Q: The target is a helix-turn-helix transcriptional regulator from the Terrabacteria group, possibly just one domain of it: MRTLVHPERDQLQLTTILAALSDPIRLRLIRELALAGEMPCGEFASPVAKSTMSHHVRTLREAGVLRVRLQGTQRRLSLRSEDLDARFPGLLSAVLQADASVEDSARSIEPEPREGEEGGMA
The starting binder is an antibody Fv: VH: QVQLLESGAELARPGASVKLSCKASGYFSPNDPTQWVRQRPGQGLEWIGAINIGLGLARYSQKFKGKATLTADTSSSTASMQLSSLASEDSAVYYCARGKNVLDYWGQGTSVTVSS VL: DIQMTQSPSSLSASLGGKVTITCKANQDIIDDLAWYQHKPGKGPRLLIYYADKLRSGISSRFSGSGSGRDYSFSISNLEPEDAATYYCLQTVSRQYTFGGGTKLEIK

Computed backbone of the complex, before any changes:
């Protein structure tokens, strides 16, 4: 049985987190989680294949940006906002507020047509 | 205990704007979304949108884009909703709610009455 | 958009009885469904979350079941305070949707 690895709060590293945040798909996922609280992995609209999405989720989880909680056969995603704020005050807010301003420019990523899936996310 | 304290009743004329507020008392996480819901007289509940107070990010129901504007004041832990261009169909009770993953804690509701 | 069809829109029942209310989604909502009680002059109260989980502090007379698109909510041993309007809510999508509501009267 595989156990999902989440770094502890005091193991969070700034450069790892900044690298995890420097991707438009991952920023969109984080913004959706900030507004939903927790959501099933398969509900994120994405222009990329499911295997690529699993990679994005793993990158964020291993950096300590999000938590994956297992519920039955579903993986549920949530932000580790409290841990990020404790270690790096204001970082997540600044990044997401800057990204939200870009959304006002009418530039958006169109979702790909859904492929049949309840996929395993990482 | 978490309690959500909503602002008082509003009486407004058509075309005006009102601003409703929702403040958590007791323990709360600024990163839990605050949701807004309305109920018109004799109607069911309608979801309006959500805001993350700590991050200042908002999302809206498509029906309420252009009608509702959600804002937050992190220093006072207060979420606000402005309703613009009020019409009689905007007369309703407006609720705020919070909690991880579900709308767990609800305010008492704020009545908005739009009359000519 | 996910649409929730809640049935019935109203019902009457006797004290001590049992009622069942249903919500049907137009697509699989993977158990991301909650049930609320709403009385006039008060905010709604969460009863059931994740389709079948009883909220802490809520009487075990309330129960939920279902999966996929079809969900049910029941109240057993009805008491006078159960007179209220009940709503389901799906939270699986980015556009949350309530059912139309069920008004329960106790006679």
């Amino acid at each position: 049985m595989r156990t999902l690895v989440h770094p502890e709060r005091d193991q969070l590293q700034l450069t790892t987190i900044l690298a995890a945040l420097s991707d438009p798909i991952r920023l969109r996922l984080i913004r959706e989680l900030a507004l939903a609280g927790e959501m099933p992995c398969g509900e994120f609209a994405s222009p990329v294949a499911k295997s690529t999405m699993s990679h994005h989720v793993r990158t964020l989880r291993e950096a300590g940006v999000l938590r994956v909680r297992l519920q039955g056969t579903q993986r549920r995603l949530s932000l580790r906002s409290e841990d990020l704020d404790a270690r790096f005050p204001g970082l997540l807010s600044a990044v997401l507020q800057a990204d939200a301003s870009v959304e006002d420019s009418a530039r958006s990523i169109e979702p790909e047509p859904r492929e049949g899936e309840e996929g395993g996310m990482a | 205990q978490v309690q959500l304290l909503e602002s008082g009743a509003e009486l407004a004329r058509p075309g005006a704007s009102v601003k409703l507020s929702c403040k958590a008392s007791g323990y709360f996480s600024p990163n839990d979304p605050t949701q807004w819901v309305r109920q018109r007289p004799g109607q069911g509940l309608e979801w309006i949108g959500a805001i993350n107070i700590g991050l200042g990010l908002a999302r809206y129901s498509q029906k309420f884009k252009g009608k509702a504007t959600l804002t937050a004041d992190t220093s006072s832990s207060t979420a606000s909703m402005q309703l613009s261009s009020l019409a009689s169909e905007d007369s309703a009770v407006y609720y705020c709610a919070r909690g991880k993953n579900v709308l767990d804690y609800w305010g008492q509701g704020t009545s908005v009455t739009v009359s000519s | 958009d996910i649409q929730m069809t809640q049935s019935p829109s109203s019902l009457s029942a006797s004290l001590g009885g049992k009622v069942t209310i249903t919500c049907k989604a137009n697509q699989d909502i993977i158990d991301d469904l909650a049930w609320y009680q709403h009385k006039p002059g008060k905010g709604p109260r969460l009863l059931i979350y994740y389709a079948d989980k009883l909220r802490s502090g809520i009487s075990s007379r309330f129960s939920g079941s279902g999966s996929g698109r079809d969900y049910s909510f029941s109240i057993s041993n009805l008491e006078p305070e159960d007179a209220a309007t009940y709503y389901c809510l799906q939270t699986v999508s980015r556009q949350y949707t309530f059912g139309g509501g069920t008004k329960l009267e106790i006679k």
How does it sit?

A: Nothing here is measured in a lab; structures and outcomes are all computed. H: and L: mark heavy and light chain residues, numbered sequentially, and target residues have no prefix.

In CDR-H2, H:L55 and H:L57 cover the target's helical leucines L35, L92 and L96, H:N52 hydrogen-bonds to the A34 backbone, and H:R59 forms a salt bridge with E32. CDR-H1 lies against L35, G37, S81 and E82, and CDR-H3 meets E38. The light chain reaches E32, the loop from E38 to E43, and strand residues including Q71 and R76. Each variant is compared with the parent, the best design so far.

Q: Summarise the binding consequence of H:N101P with L:D32L.

A: Reduced binding is predicted. In the parent, H:N101 in CDR-H3 rests against E38, and L:D32 in CDR-L1 pairs with R76. The variant has no reliable pose. Leucine cannot form that salt bridge and proline restricts the loop, so either could be responsible.

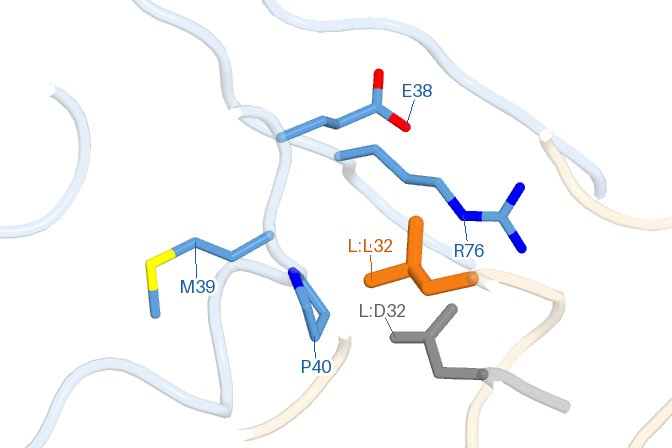
L:D32L near E38, P40 and R76, with the old side chain gray, the new one orange and target residues blue. In every panel, a dashed line is a polar contact in that particular model; the text counts only contacts that most of the models share.

Q: If I introduce H:G56L and L:Y96R, does binding go down?

A: No, it is predicted to go up, and this becomes the parent. H:G56 only grazes Q97, whereas H:L56 hydrogen-bonds to it through the backbone. Position L:96 in CDR-L3 just brushes A36 either way. The pose shifts, H:N52 settles against A34, and H:K65 gains a salt bridge with D104. Better seating of CDR-H2 may explain the gain, though neither mutation is isolated.

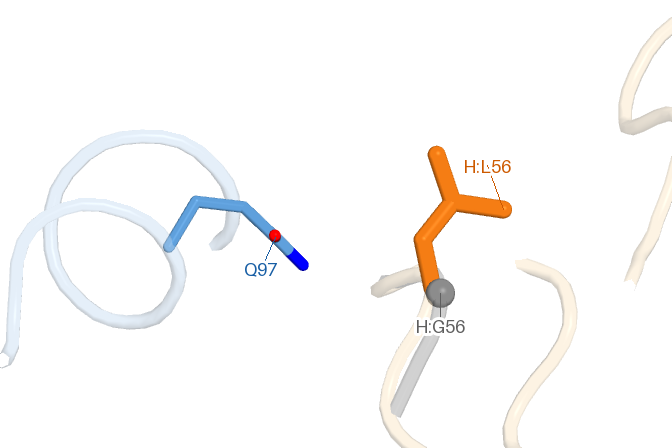
H:G56L beside Q97.

Q: H:R59E with H:N101S would impair recognition of the target. True?

A: True, according to the prediction. H:E59 still lies against L35 but loses the salt bridge to E32, and H:K65 lets go of D104. H:S101 keeps the E38 contact and adds a hydrogen bond to R76. Putting an acid near E32 plausibly costs more than that bond repays.

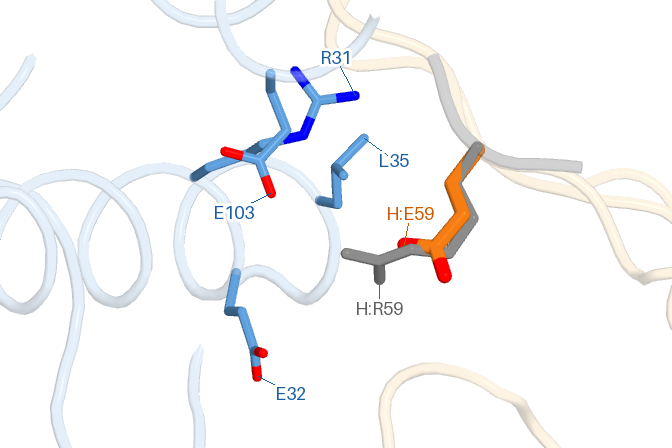
H:R59E with R31, E32, L35 and E103.

Q: What happens with H:Y27V, H:A58N and H:N101R?

A: Predicted binding gets much weaker, and no dependable pose emerges. In the parent, H:Y27 in CDR-H1 has no stable target contact, H:A58 in CDR-H2 skims L35 and E103, and H:N101 meets E38. Arginine might crowd that spot, but the cause remains open.

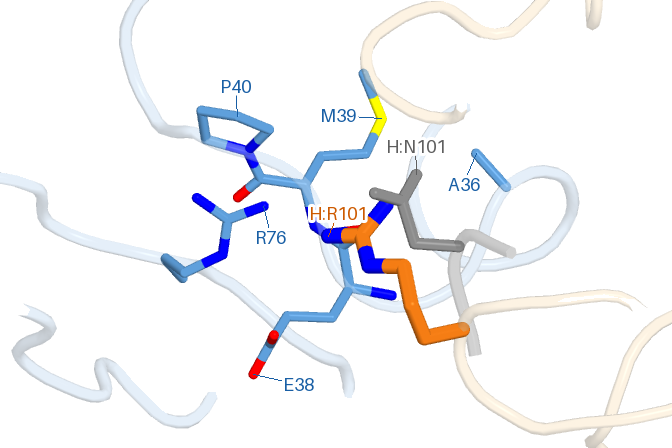
H:N101R near E38, P40 and R76.

Q: How would you summarise H:N31D with H:L57V?

A: Essentially unaltered predicted binding, so the parent stays. In CDR-H1, H:D31 keeps asparagine's contacts with S81 and adds a hydrogen bond to its backbone. H:V57 touches R31 and L35 as leucine does. The pose shifts, bringing H:K100 against E38 and parting H:K65 from D104, so gains and losses may cancel.

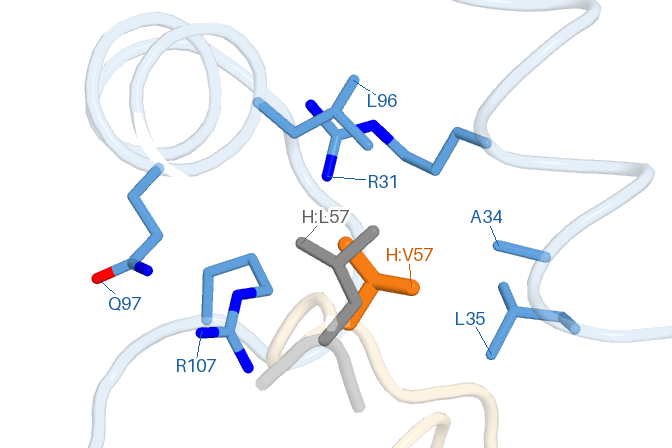
H:L57V among R31, A34, L35 and L96.

Q: Does binding drop if I introduce H:P30D and H:G54S?

A: No, it is expected to hold steady, and neither is kept. H:P30 in CDR-H1 grazes E82, while aspartate makes no lasting contact. H:S54 in CDR-H2 reaches S93 no better than glycine. H:K65 loses its packing on D104, but little else changes.

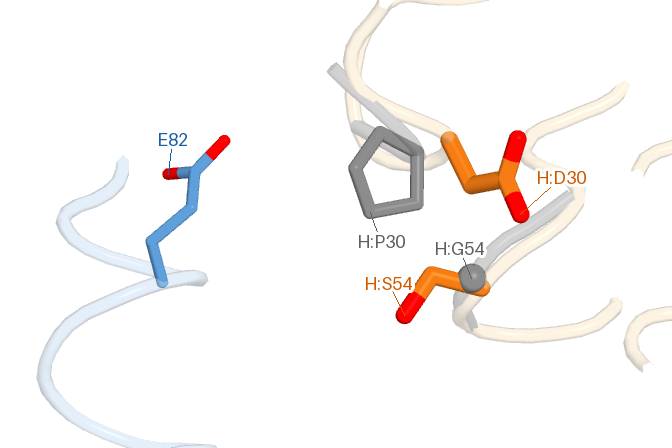
H:G54S and H:P30D, with E82.

Q: True or false: H:S29Y with L:R94Y would impair recognition?

A: True, and the predicted loss is large. In CDR-H1, H:Y29 trades serine's hydrogen bond to E82 for one to D85. In CDR-L3, L:Y94 gives up arginine's salt bridge and packing with E32 and only skims A36 and M39. The pose shifts, gaining contacts along G37 to P40 but loosening H:P33 from G37, H:N52 from A34 and H:L55 from Q97. That heavy chain displacement may be the main cost.

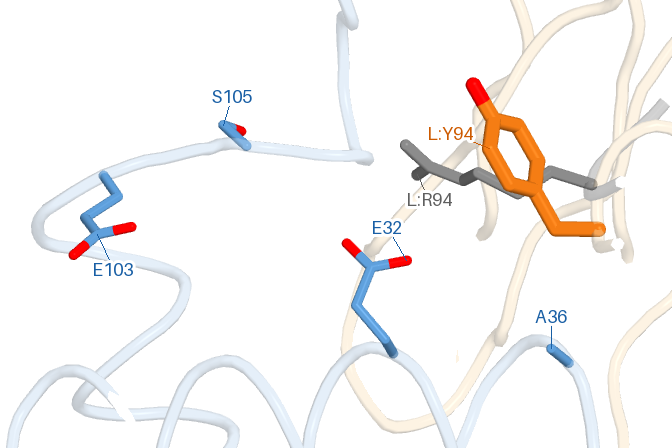
L:R94Y near E32 and A36.

Q: What if we go with H:N31R and L:Y50H?

A: Binding weakens in the prediction. H:R31 loses the hydrogen bond to S81 and hardly reaches it. In CDR-L2, tyrosine hydrogen-bonds to E38 and R76, whereas the shorter L:H50 only rests on Q71. As the pose shifts, H:R59 replaces H:K65 as the partner of D104. The lost polar contacts probably account for the drop.

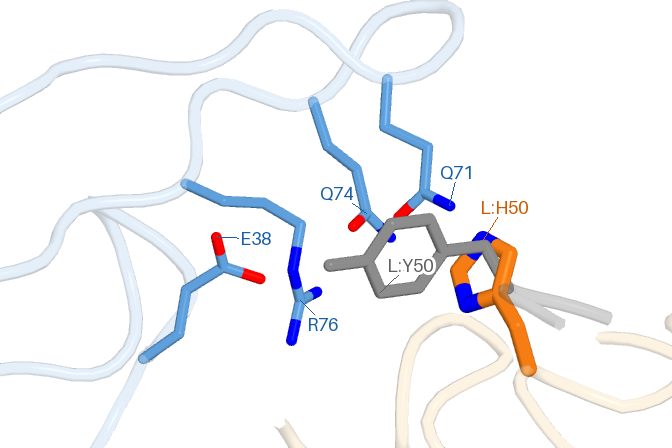
L:Y50H with E38, Q71, Q74 and R76.

Q: Summarise the consequence of H:A50T with H:N52K.

A: Sharply reduced predicted binding, with no trustworthy pose. In the parent's CDR-H2, H:A50 just brushes L35, while H:N52 lies against A34 and hydrogen-bonds to its backbone. A short amide suits such a close approach, and a long, charged lysine may not, although threonine could contribute too.

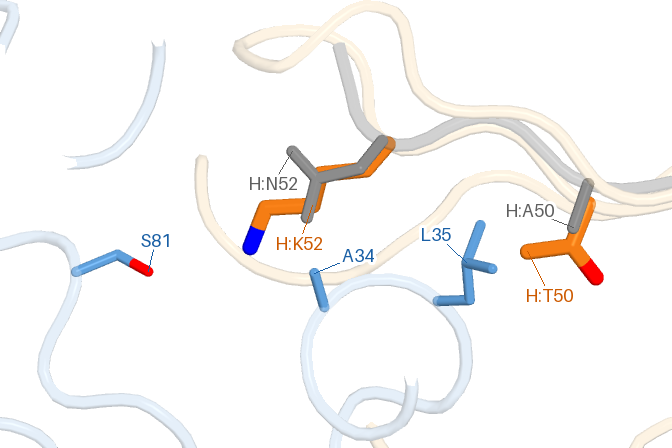
H:N52K and H:A50T near A34, L35 and S81.

Q: If I introduce H:S29A and H:L55P, does binding go down?

A: Yes, it is predicted to fall steeply, and the pose becomes uncertain. Alanine lacks the hydroxyl that H:S29 offers E82. H:L55 covers L92, S93 and L96, with a backbone hydrogen bond to Q97; proline would likely cover less of that largely hydrophobic patch and could distort the loop.

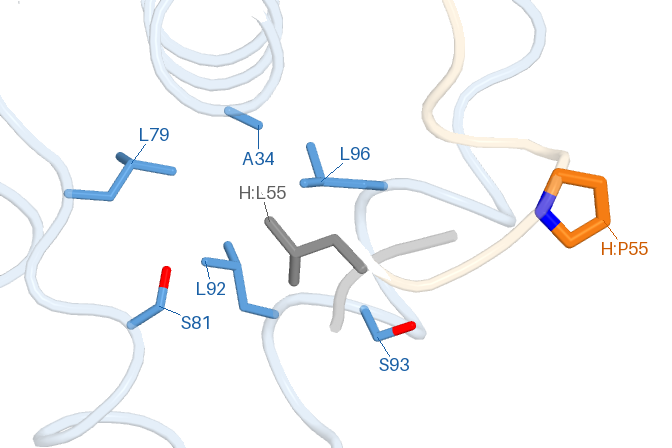
H:L55P near L92, S93 and L96, with the variant laid onto the parent's pose.

Q: H:P33N with H:G54N would impair recognition. True?

A: True, recognition is predicted to suffer. H:P33 fits against L35, A36 and G37. Asparagine hydrogen-bonds to the A34 and L35 backbone but packs only on L35, and H:N54 merely grazes S93 and Q97. The pose shifts, H:N52 loses its hold on A34, and H:K65 no longer packs on D104. The new bonds apparently fail to replace the original fit.

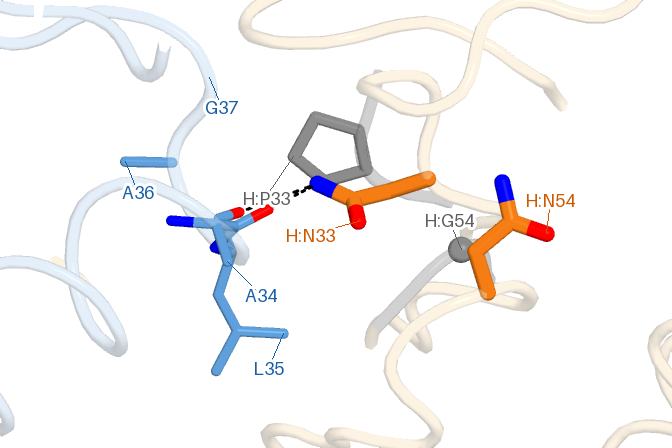
H:P33N and H:G54N, with the target stretch from A34 to G37.

Q: What happens to binding with H:I51R, H:N52E and H:A58V?

A: It is expected to get far weaker, with no credible pose. The parent's H:I51 and H:A58 only skim the target near L35. Unlike H:N52, glutamate cannot donate a side-chain hydrogen bond to the A34 backbone. Both charged replacements at H:52 accompany large losses, though neither comes alone.

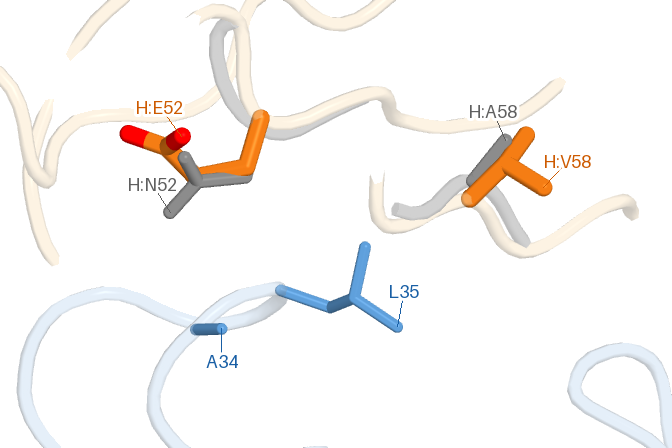
H:A58V and H:N52E near A34 and L35, with the variant laid onto the parent's pose.

Q: Give me the summary for H:L55H with H:R59M.

A: Reduced binding, as modelled. H:H55 keeps leucine's contacts and adds hydrogen bonds to S81 and S93. H:M59 stays against L35 but cannot form the salt bridge to E32, and packing on A34 and D104 is lost elsewhere. As with H:R59E, the missing positive charge is a suspect, although histidine may also suit the leucine patch less well.

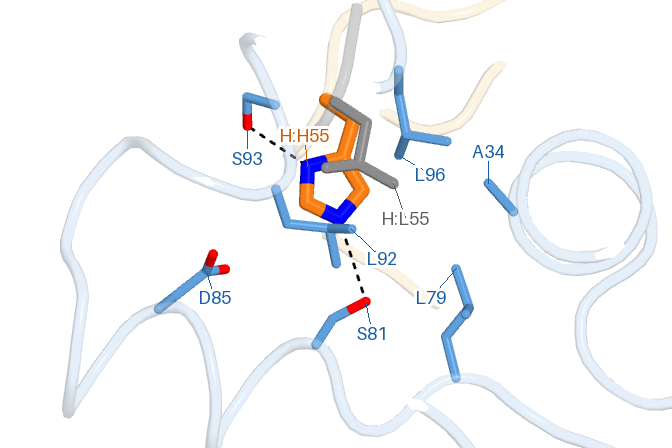
H:L55H among S81, L92, S93 and L96.

Q: Would H:N31D, H:N101G and L:R94F make binding go down?

A: No, predicted binding rises, and this is the new parent. H:D31 keeps its hold on S81, adds a hydrogen bond to that backbone and packs against L79. H:G101 largely withdraws from E38. L:F94 gives up the salt bridge but lies against E32 and A36.

H:K65 loses its packing on D104, but the target's C-terminal loop engages further: H:I51 meets A106, H:L56 pairs backbone to backbone with it, and framework H:T71 touches I109. That extra surface may explain the gain. No single mutation earns the credit, and H:N31D alongside H:L57V makes no net difference.

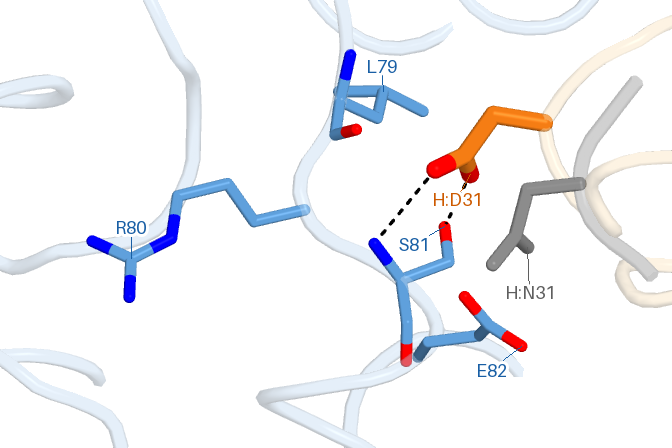
H:N31D beside L79, R80, S81 and E82.

Q: True or false: H:P33L, H:L57V and H:A58S would impair recognition?

A: True, severely so in the prediction. H:L33 loses proline's contact with G37, and H:V57 moves from R31 and L96 to L35. H:A58 packs on A106 and pairs with the D104 backbone, while serine does neither. The pose shifts, and the other contacts with A106 and L79 go too. Since H:L57V is tolerated in an earlier variant, suspicion leans toward the other mutations.

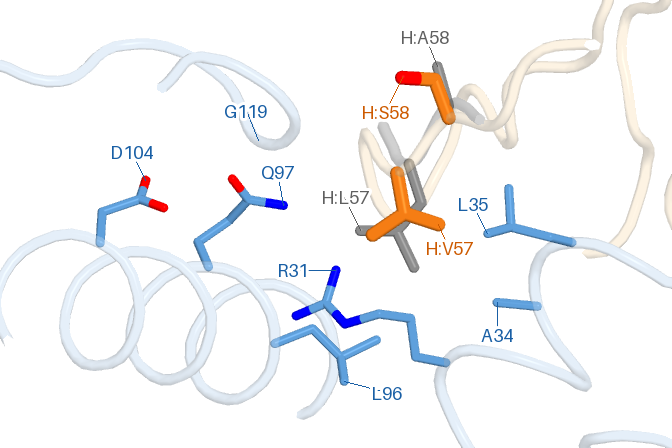
H:L57V and H:A58S near R31, L35, L96 and D104.

Q: What happens if we go with H:P33I, H:L56K and H:L57F?

A: Computed binding gets much weaker. H:I33 retains only L35, and H:K56 loses the backbone bonds to Q97 and A106. H:F57 spreads over R31, A34, L35 and A100 but leaves L96. H:D31 loses its hydrogen bonds to S81 and ends up near E82, while H:R59 approaches R31, so like charges meet. Every replacement of H:P33 loses G37, suggesting that proline's compact ring matters.

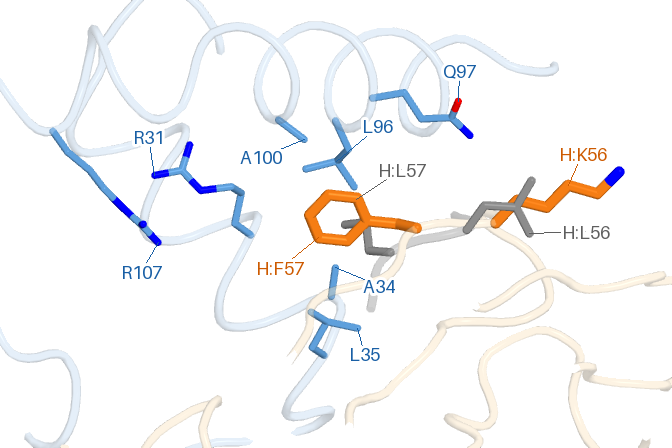
H:L57F and H:L56K near R31, L35, L96 and Q97.

Q: Summarise the binding consequence of H:G54H with L:K53N.

A: Enhanced binding is predicted, and both are kept. H:G54 only brushes S93, but histidine hydrogen-bonds to D85, a contact that neither serine nor asparagine makes here. In CDR-L2, L:N53 turns lysine's glancing contact with Q71 into a hydrogen bond. H:L57 regains L35, while H:T71 leaves I109 and L:V92 leaves P40. Either new bond could contribute.

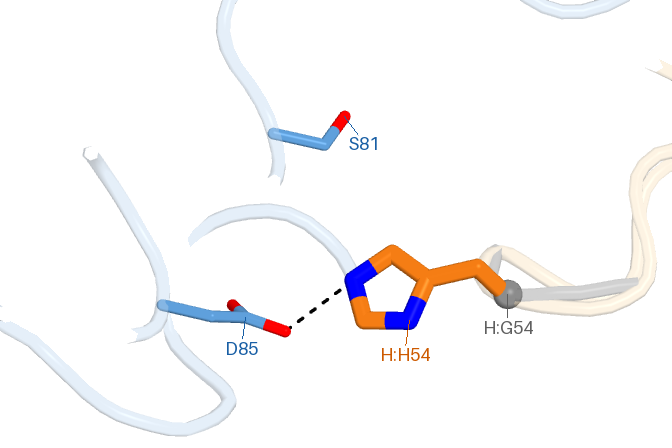
H:G54H with S81 and D85.

Q: Which design is best overall?

A: That last variant, predicted to bind far better than the start, with a confidently modelled interface. It carries H:N31D, H:G54H, H:G56L, H:N101G, L:K53N, L:R94F and L:Y96R.
Its sequence is: VH: QVQLLESGAELARPGASVKLSCKASGYFSPDDPTQWVRQRPGQGLEWIGAINIHLLLARYSQKFKGKATLTADTSSSTASMQLSSLASEDSAVYYCARGKGVLDYWGQGTSVTVSS VL: DIQMTQSPSSLSASLGGKVTITCKANQDIIDDLAWYQHKPGKGPRLLIYYADNLRSGISSRFSGSGSGRDYSFSISNLEPEDAATYYCLQTVSFQRTFGGGTKLEIK

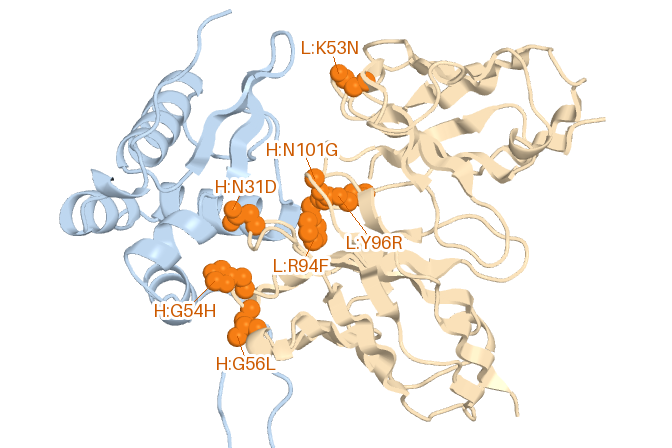
The final complex, with the target pale blue, the binder pale orange and side chains that differ from the start as orange spheres.

Q: What does this target want from a binder?

A: The predictions favor a close-fitting, partly hydrophobic centre: proline at H:33 against L35 to G37, leucine at H:55 on L92 and L96, and an aliphatic residue at H:57 beside R31 and L35. They also favor asparagine at H:52 for the A34 backbone, and H:L56 and H:A58 placed to pair with the backbone of A106 and D104.

Around that centre, they favor matched polar partners: H:R59 for E32 and D104, H:D31 for S81, H:H54 for D85, L:D32 for R76, L:Y50 for E38 and R76, and L:N53 for Q71. The best design also does without a side chain at H:101 or a salt bridge from L:94.

Variants that replace H:S29, H:P33, H:L55 or H:A58, put a charge at H:52, or remove the positive charge at H:59 all fare worse in the predictions. Because mutations always come in groups, these preferences are inferences. The broader pattern is that an extra hydrogen bond does not rescue a variant that unseats the heavy chain loops.